# Reshaping a minibinder against a thioredoxin-like protein

Our target is a eukaryotic thioredoxin-like protein: MSYMLPHLHNGWQVDQAILSEEDRVVVIRFGHDWDPACMKMDEVMYSIAEKVKNFAVIYLVDITEVPDFNKMYELYDPCTVMFFFRNKHIMIDLGTGNNNKINWPLEDKQEMIDIVETVYRGARKGRGLVVSPKDYSTKYRY

We start from this 76-residue minibinder: PSLFESDSELTEYYIKNLPSLKIPPERVEEIYEKIKNGTMSEEDKKYFKAFAKIYLKYKGDSNPELKELFEKVLKL

Predicted starting complex, target first:
């Protein structure tokens, strides 16, 4: 059985998706399905969705169709992944200097699972910021 | 190994998302120029060409402007 990742089509649906999960991380990929950076990220997201379903749910959002969050979250990269838990944006220290989001196509399935699990465990303890199990500073130097 | 080596999984993913896919013609034109001018990586080019093939197969007749643009992309 293949599983399709659900799309959210307006700001209200995004707000409702973030509000609807009491015990799971809401993972949102902002971007465009046709952008190669998103295609790479979505392939990973699609492949892990069943494995993380007990502690996360994954949604896709087109940033032209749903422009509501673009300024607030500075959605200017081709691909952005953000995490929410119990209606709060959860930050993650990736070593990149940007704790608000993953703004590159992270192509390793197990690394993404580990990140989502780390967010889940930290957010359940009431943390608004977690530390990534892997340091990405050497991969994305400026 | 490359995520591009299994075309069947990529194809299945895009078939399932086709009803929600939206791309403005001007964005296809921009990507066409990037491929033509060599400013897009070979990996990204492979991903976008795979998308173009699937779009043409399942939605190509729905938008003549996009059909023409994607056909140009595939010739590069």
């Amino acid at each position: 059985m293949s599983y399709m990742l659900p799309h959210l089509h307006n700001g209200w649906q995004v707000d409702q998706a973030i509000l609807s999960e009491e015990d799971r991380v809401v993972v949102i990929r902002f971007g465009h399905d046709w952008d190669p950076a998103c295609m790479k990220m979505d392939e990973v997201m699609y492949s892990i969705a069943e494995k993380v379903k007990n502690f996360a749910v994954i949604y896709l959002v087109d940033i032209t169709e749903v422009p509501d969050f673009n300024k607030m979250y500075e959605l200017y990269d081709p691909c952005t992944v953000m995490f929410f838990f119990r209606n709060k944006h959860i930050m993650i220290d990736l070593g990149t200097g940007n704790n608000n989001k993953i703004n590159w196509p992270l192509e390793d399935k197990q690394e993404m699972i580990d990140i989502v699990e780390t967010v889940y465990r930290g957010a359940r303890k009431g943390r608004g910021l977690v530390v990534s199990p892997k340091d990405y500073s050497t991969k994305y130097r400026y | 190994p490359s995520l591009f080596e299994s075309d069947s999984e990529l194809t299945e993913y895009y078939i399932k998302n086709l009803p929600s896919l939206k791309i403005p013609p001007e964005r296809v034109e921009e990507i066409y120029e990037k491929i033509k001018n060599g400013t897009m990586s070979e990996e990204d080019k492979k991903y976008f060409k795979a998308f173009a093939k699937i779009y043409l197969k399942y939605k190509g007749d729905s938008n003549p402007e996009l059909k023409e643009l994607f056909e140009k992309v595939l010739k590069l």

The site is a helical stretch of the target, from Pro36 to Ser47, together with Trp34 on a loop and a few residues near the N-terminus. Every structure and change in binding we discuss is computed, not measured. Each trial modifies the best design so far, which we call the reference.

## L3M/L21K/R27H

In the binder, Leu3 rests on target Glu43, Leu21 has no steady partner, and Arg27 lies against target Trp34. We flag L3M/L21K/R27H as probably looser than the reference. Met3 adds contact with target Met39, and Lys21 only grazes the surface. His27 trades Trp34 for target His32, which may be costly, but we cannot separate the substitutions.

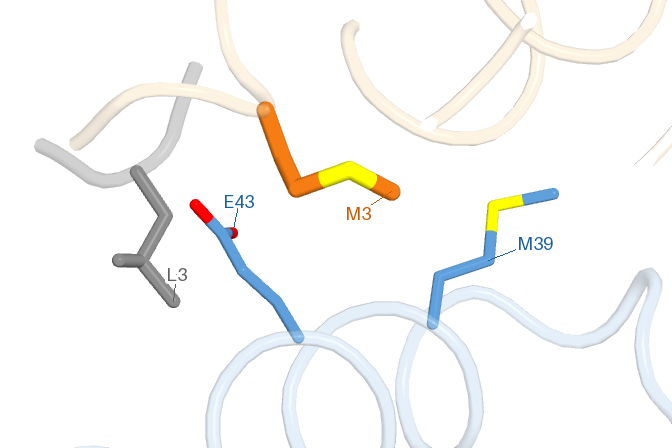
L3M beside target Met39 and Glu43, with the old side chain gray, the new one orange and target residues blue. These views use one predicted model apiece and draw its polar contacts as dashes; the discussion ignores those that don't recur across predictions.

## I23V

Binder Ile23 sits in a loop, against target Trp34. The binder bearing I23V is predicted to engage the target far less tightly, and no reliable pose emerges. Valine is one carbon shorter, so it may cover the ring less well in this design.

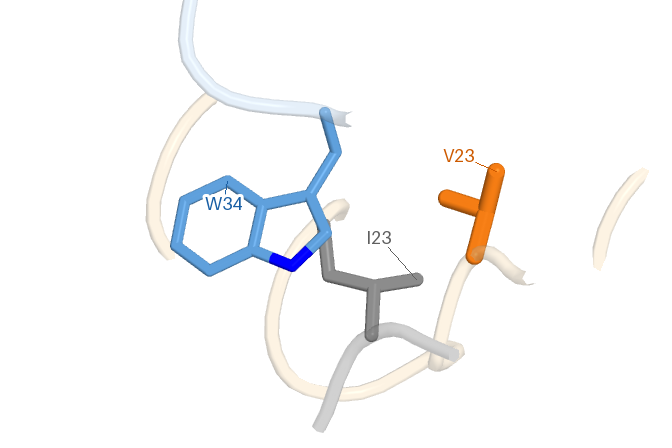
I23V with target Trp34.

## L10K

Leu10, on the binder's first helix, just brushes target Glu43. For L10K, predicted affinity falls sharply, and the binder's placement is uncertain. Lysine might pair with a glutamate, but a charge here could be too costly to bury.

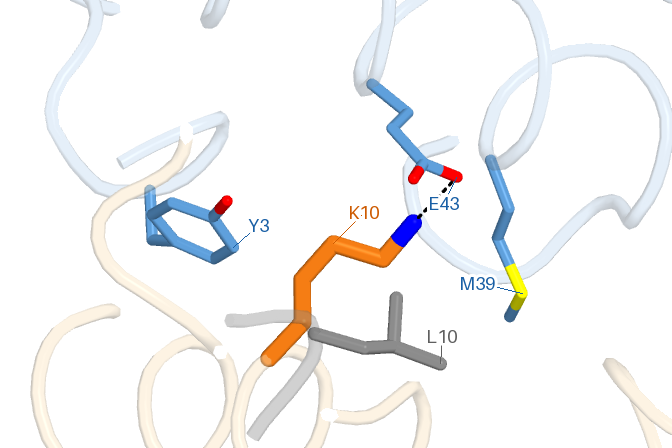
L10K with target Tyr3, Met39 and Glu43.

## Y47D

Tyr47, on the binder's third helix, covers target Pro36, Met39 and Lys40 and hydrogen-bonds to target Glu43. The modelled interface with Y47D is likely worse than the reference's. We have no dependable pose, but aspartate removes the ring and could bring negative charge near an acidic partner.

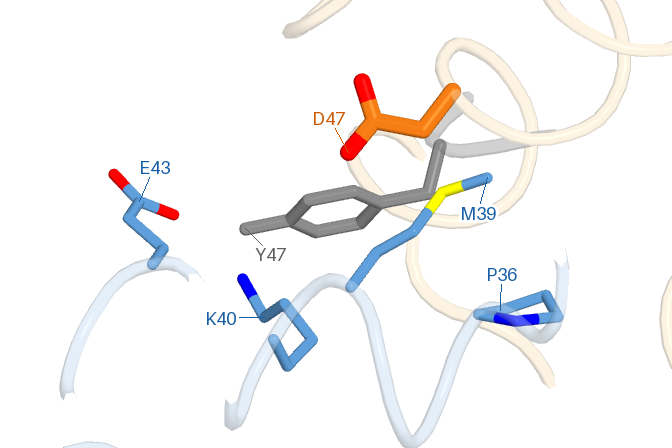
Y47D with target Pro36, Met39, Lys40 and Glu43.

## Y47N

Now the same tyrosine, with the same contacts, becomes a neutral asparagine. With Y47N, predicted binding comes out much weaker, again without a trustworthy pose. So charge alone cannot explain the aspartate result; both probably suffer from losing the broad aromatic surface.

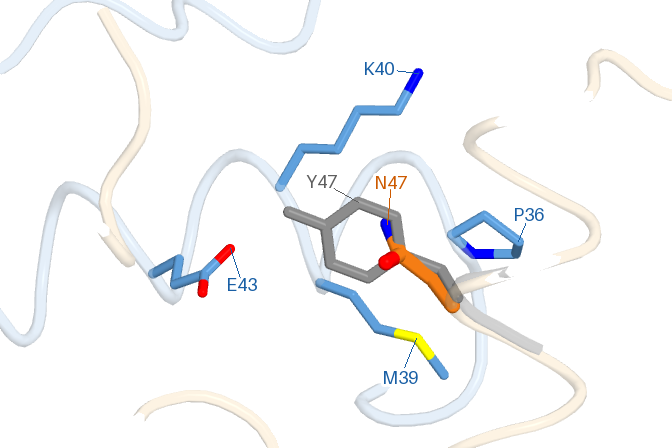
Y47N laid onto the reference pose, with target Pro36, Met39, Lys40 and Glu43.

## D44E

Binder Asp44, also on the third helix, touches target Pro36 and forms a salt bridge with target Lys40. We flag D44E as probably far looser than the reference. The pose is unresolved, but since the charge is unchanged, we infer that side-chain length matters.

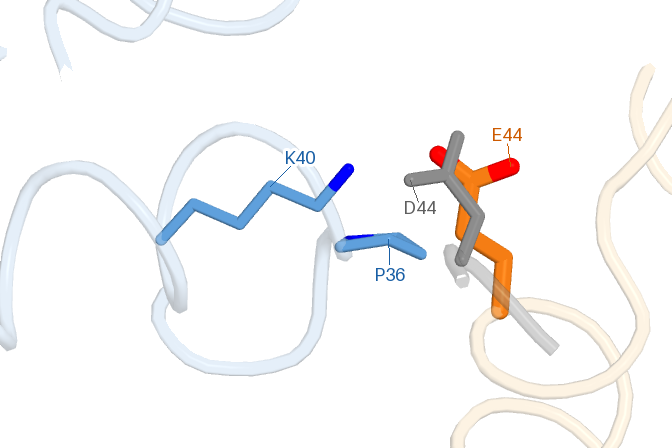
D44E with target Pro36 and Lys40.

## E43A

The binder's own Glu43 also pairs with target Lys40, though it lies near the like charge of target Glu107. The binder bearing E43A is expected to hold much less tightly and finds no convincing placement. The salt bridge seems worth more than the repulsion costs.

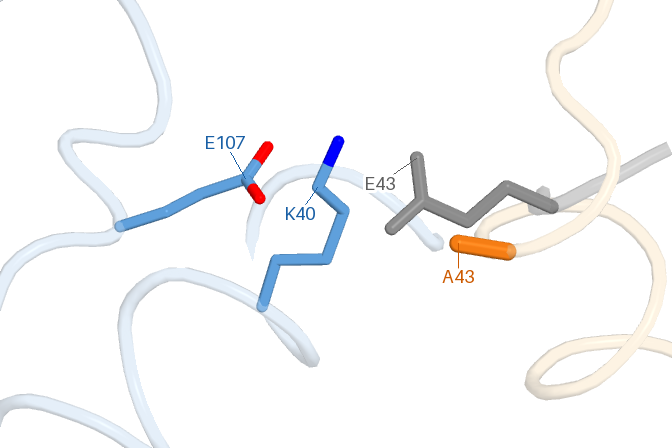
E43A with target Lys40 and Glu107.

## L3E/L10I/S20Q/D44E

Binder Leu3 and, faintly, Leu10 touch target Glu43, Ser20 grazes target His9, and Asp44 meets target Pro36 and Lys40. Predicted affinity declines with L3E/L10I/S20Q/D44E. Without a reliable pose we cannot divide the blame, though D44E is unfavorable alone. We still have our starting reference.

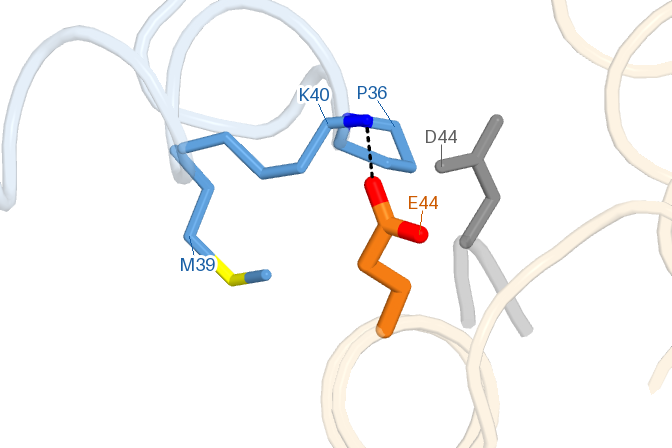
D44E with target Pro36, Met39 and Lys40.

## L10F/Y14F/K16I/R27K

On the binder, Leu10 skims target Glu43 and Tyr14 skims target Asp33 and Met39, while Lys16 contacts target Met4 and Arg27 target Trp34. The modelled interface with L10F/Y14F/K16I/R27K is likely better, and this becomes our reference.

Phe10 spreads across target Asp42, Glu43 and Tyr46, and Phe14 settles on Met39. Ile16 and Lys27 keep their partners, while binder Tyr47 loses its hydrogen bond. Fuller nonpolar packing plausibly explains the gain, but no one substitution can claim it.

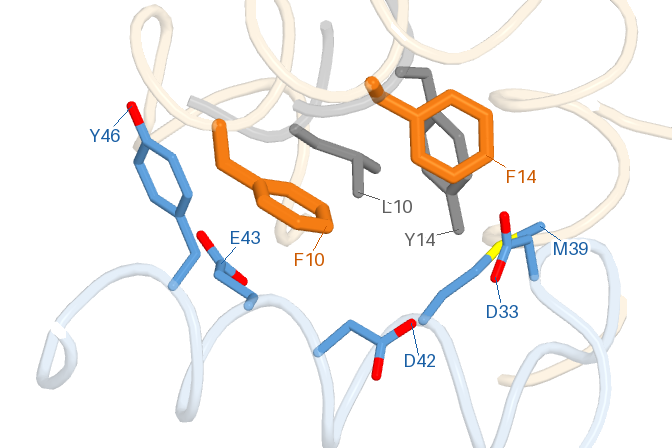
L10F and Y14F with target Asp33, Met39, Asp42, Glu43 and Tyr46.

## L3Y/F10V/E43Q

Binder Leu3 contacts target Glu43, Phe10 spans target Asp42, Glu43 and Tyr46, and binder Glu43 pairs with target Lys40. With L3Y/F10V/E43Q, computed binding comes out much weaker. The pose shifts: Tyr3 keeps its partner, but Val10 merely grazes the target's Tyr3. Gln43 hydrogen-bonds to target Glu107 and gives up the salt bridge. Lost packing and lost charge pairing probably both contribute.

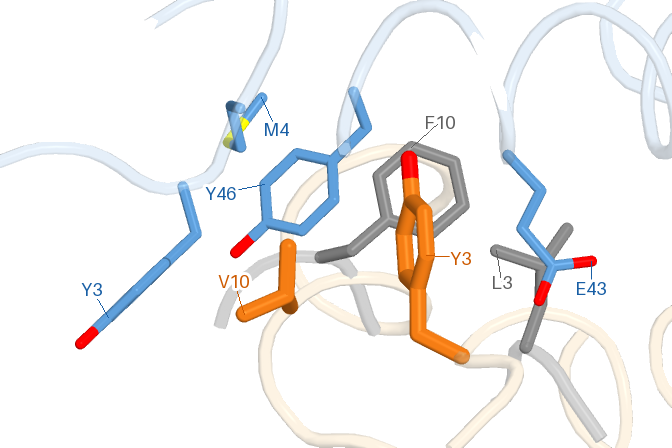
L3Y and F10V with target Tyr3, Met4, Glu43 and Tyr46.

## S6A

Binder Ser6 lies in a loop, with no lasting target contact. We flag S6A as probably far looser than the reference. Alanine has no steady partner either, yet binder Phe14 loses target Met39. The effect may be indirect; the contacts do not explain its size.

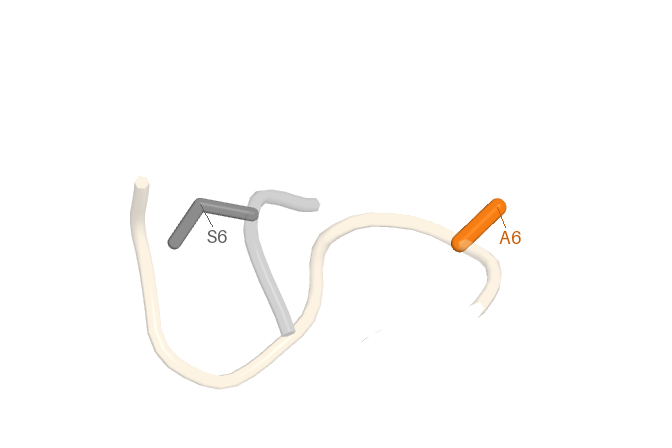
S6A, with no target residue close enough to draw.

## F10V/F48L/F51W

Binder Phe10 covers target Asp42, Glu43 and Tyr46. On the third helix, Phe48 brushes target Trp34 and Pro36, and Phe51 lies on Trp34 and Met39. The binder bearing F10V/F48L/F51W is predicted to engage far less tightly.

Leu48 sits against Pro36 and Met39, and Trp51 keeps both partners. But Val10 has no steady contact, binder Ile31 leaves Trp34, and binder Tyr47 leaves Pro36 while regaining its hydrogen bond. These losses may outweigh the gains.

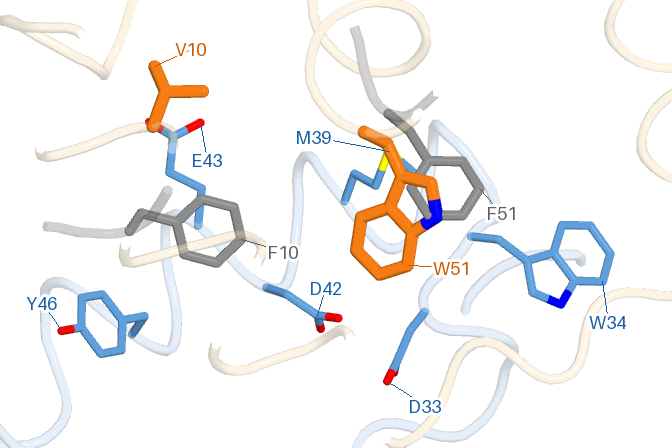
F51W and F10V with target Asp33, Trp34, Met39, Asp42, Glu43 and Tyr46.

## I23V

Binder Ile23 still rests on target Trp34 as we try I23V in the current reference. Predicted affinity improves, and we carry the substitution forward. Val23 keeps the contact, so the contacts do not explain the reversal from the earlier trial. Apparently its effect depends on the rest of the binder.

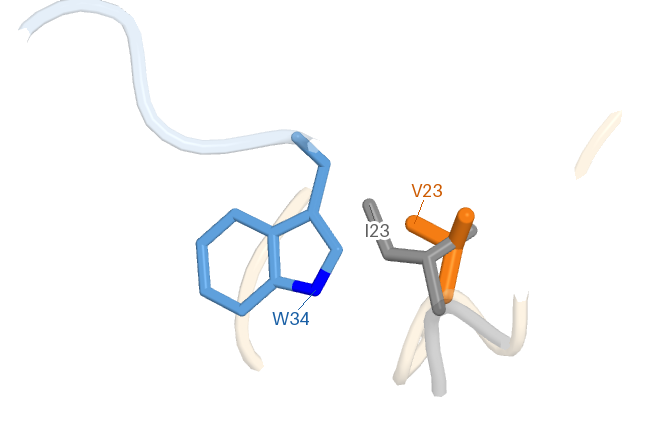
I23V with target Trp34.

## F10I/V28L/D44E/Y47Q

Binder Phe10 spans target Asp42, Glu43 and Tyr46, and Val28 has no steady partner. Asp44 and Tyr47 both meet target Pro36 and Lys40, the tyrosine also covering Met39. The modelled interface with F10I/V28L/D44E/Y47Q is likely much worse, with no credible pose. That fits the earlier sensitivity of binder positions 44 and 47, without isolating either.

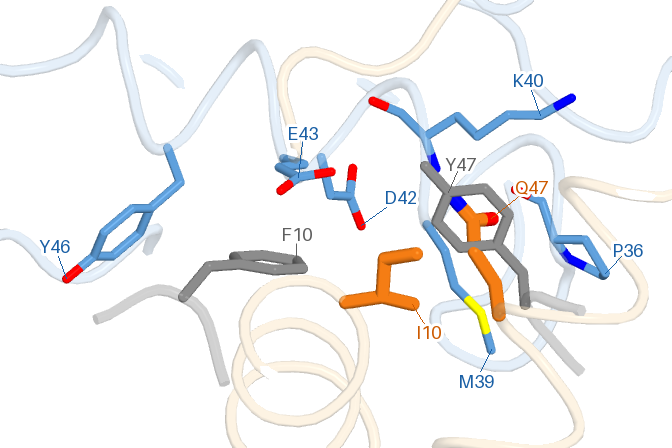
Y47Q and F10I laid onto the reference pose, with target Pro36, Met39, Lys40, Asp42, Glu43 and Tyr46.

## E9V/F10I/K27L

Binder Glu9 and Phe10 share target Tyr46, Phe10 also reaches Asp42 and Glu43, and Lys27 lies on target Trp34. With E9V/F10I/K27L, predicted binding comes out far weaker. The pose moves: Val9 meets target Tyr3, Ile10 only skims target Met39, and Leu27 stays on Trp34. The binder's N-terminus gains hydrogen bonds to target Glu43, but these seem not to repay the contacts lost at Tyr46.

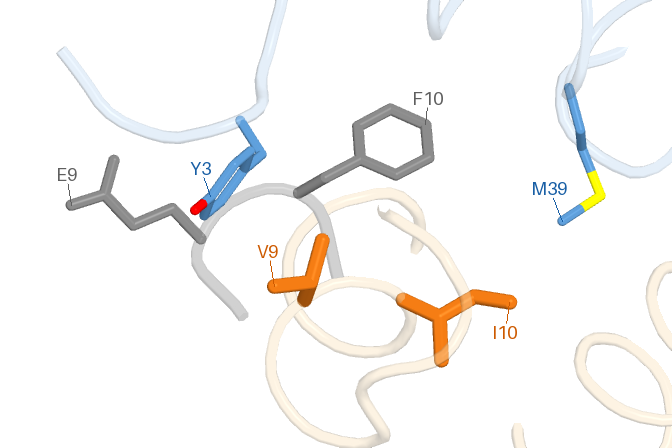
F10I and E9V with target Tyr3 and Met39.

## S6A/F10L/I54V

Binder Ser6 and Ile54 have no steady partners, while Phe10 lies across target Asp42, Glu43 and Tyr46. We flag S6A/F10L/I54V as probably tighter, and adopt it as the reference.

Ala6 and Val54 still lack steady contacts, but the pose shifts. Leu10 lies against target Glu43, with a backbone hydrogen bond. Binder Glu12 and Tyr13 gain hydrogen bonds to target Tyr46 and Asp42, respectively, while Val23 leaves Trp34. This reseating may explain the gain, and may be why S6A is now tolerated, but we cannot credit one substitution.

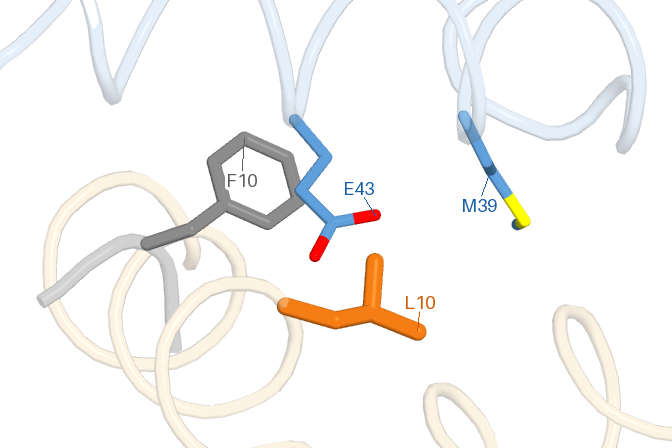
F10L with target Met39 and Glu43.

## The resulting design

That reference is our best design overall: PSLFEADSELTEYFIINLPSLKVPPEKVEEIYEKIKNGTMSEEDKKYFKAFAKVYLKYKGDSNPELKELFEKVLKL

It carries S6A/Y14F/K16I/I23V/R27K/I54V, with position 10 back at leucine. Its modelled interface is confident, and it is predicted to bind far better than the start.

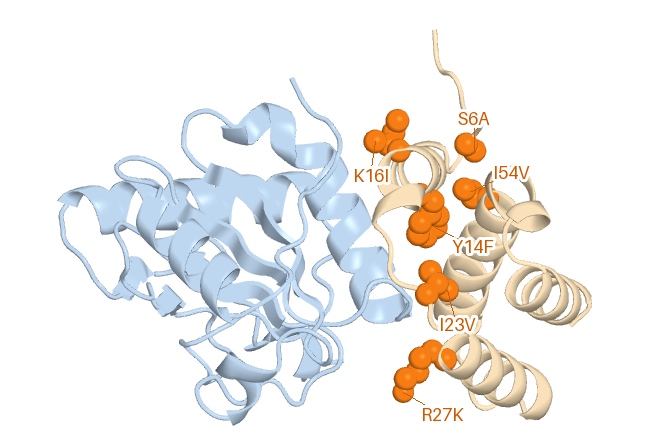
The whole complex, target pale blue and binder pale orange, with side chains that differ from the start as orange spheres.

## What this target wants

The predictions favor two acids facing target Lys40, specifically binder Glu43 and Asp44, with aromatic Tyr47 beside them. Target Met39 takes nonpolar cover from that tyrosine and binder Phe14, Phe48 and Phe51, while target Trp34 rests against binder Pro24, Lys27 and Ile31. Along the binder's first helix, Glu9, Glu12, Tyr13 and Ile16 surround target Tyr46, and Asn17 hydrogen-bonds to the backbone of target Leu5.

At binder position 10, the predictions favor leucine or phenylalanine. They disfavor lysine there and, less certainly, valine and isoleucine, which we see only in combinations. They also argue against neutralizing binder Glu43, lengthening Asp44, or replacing Tyr47 with a smaller polar residue. And as I23V and S6A suggest, a small substitution is best judged in the design that will carry it.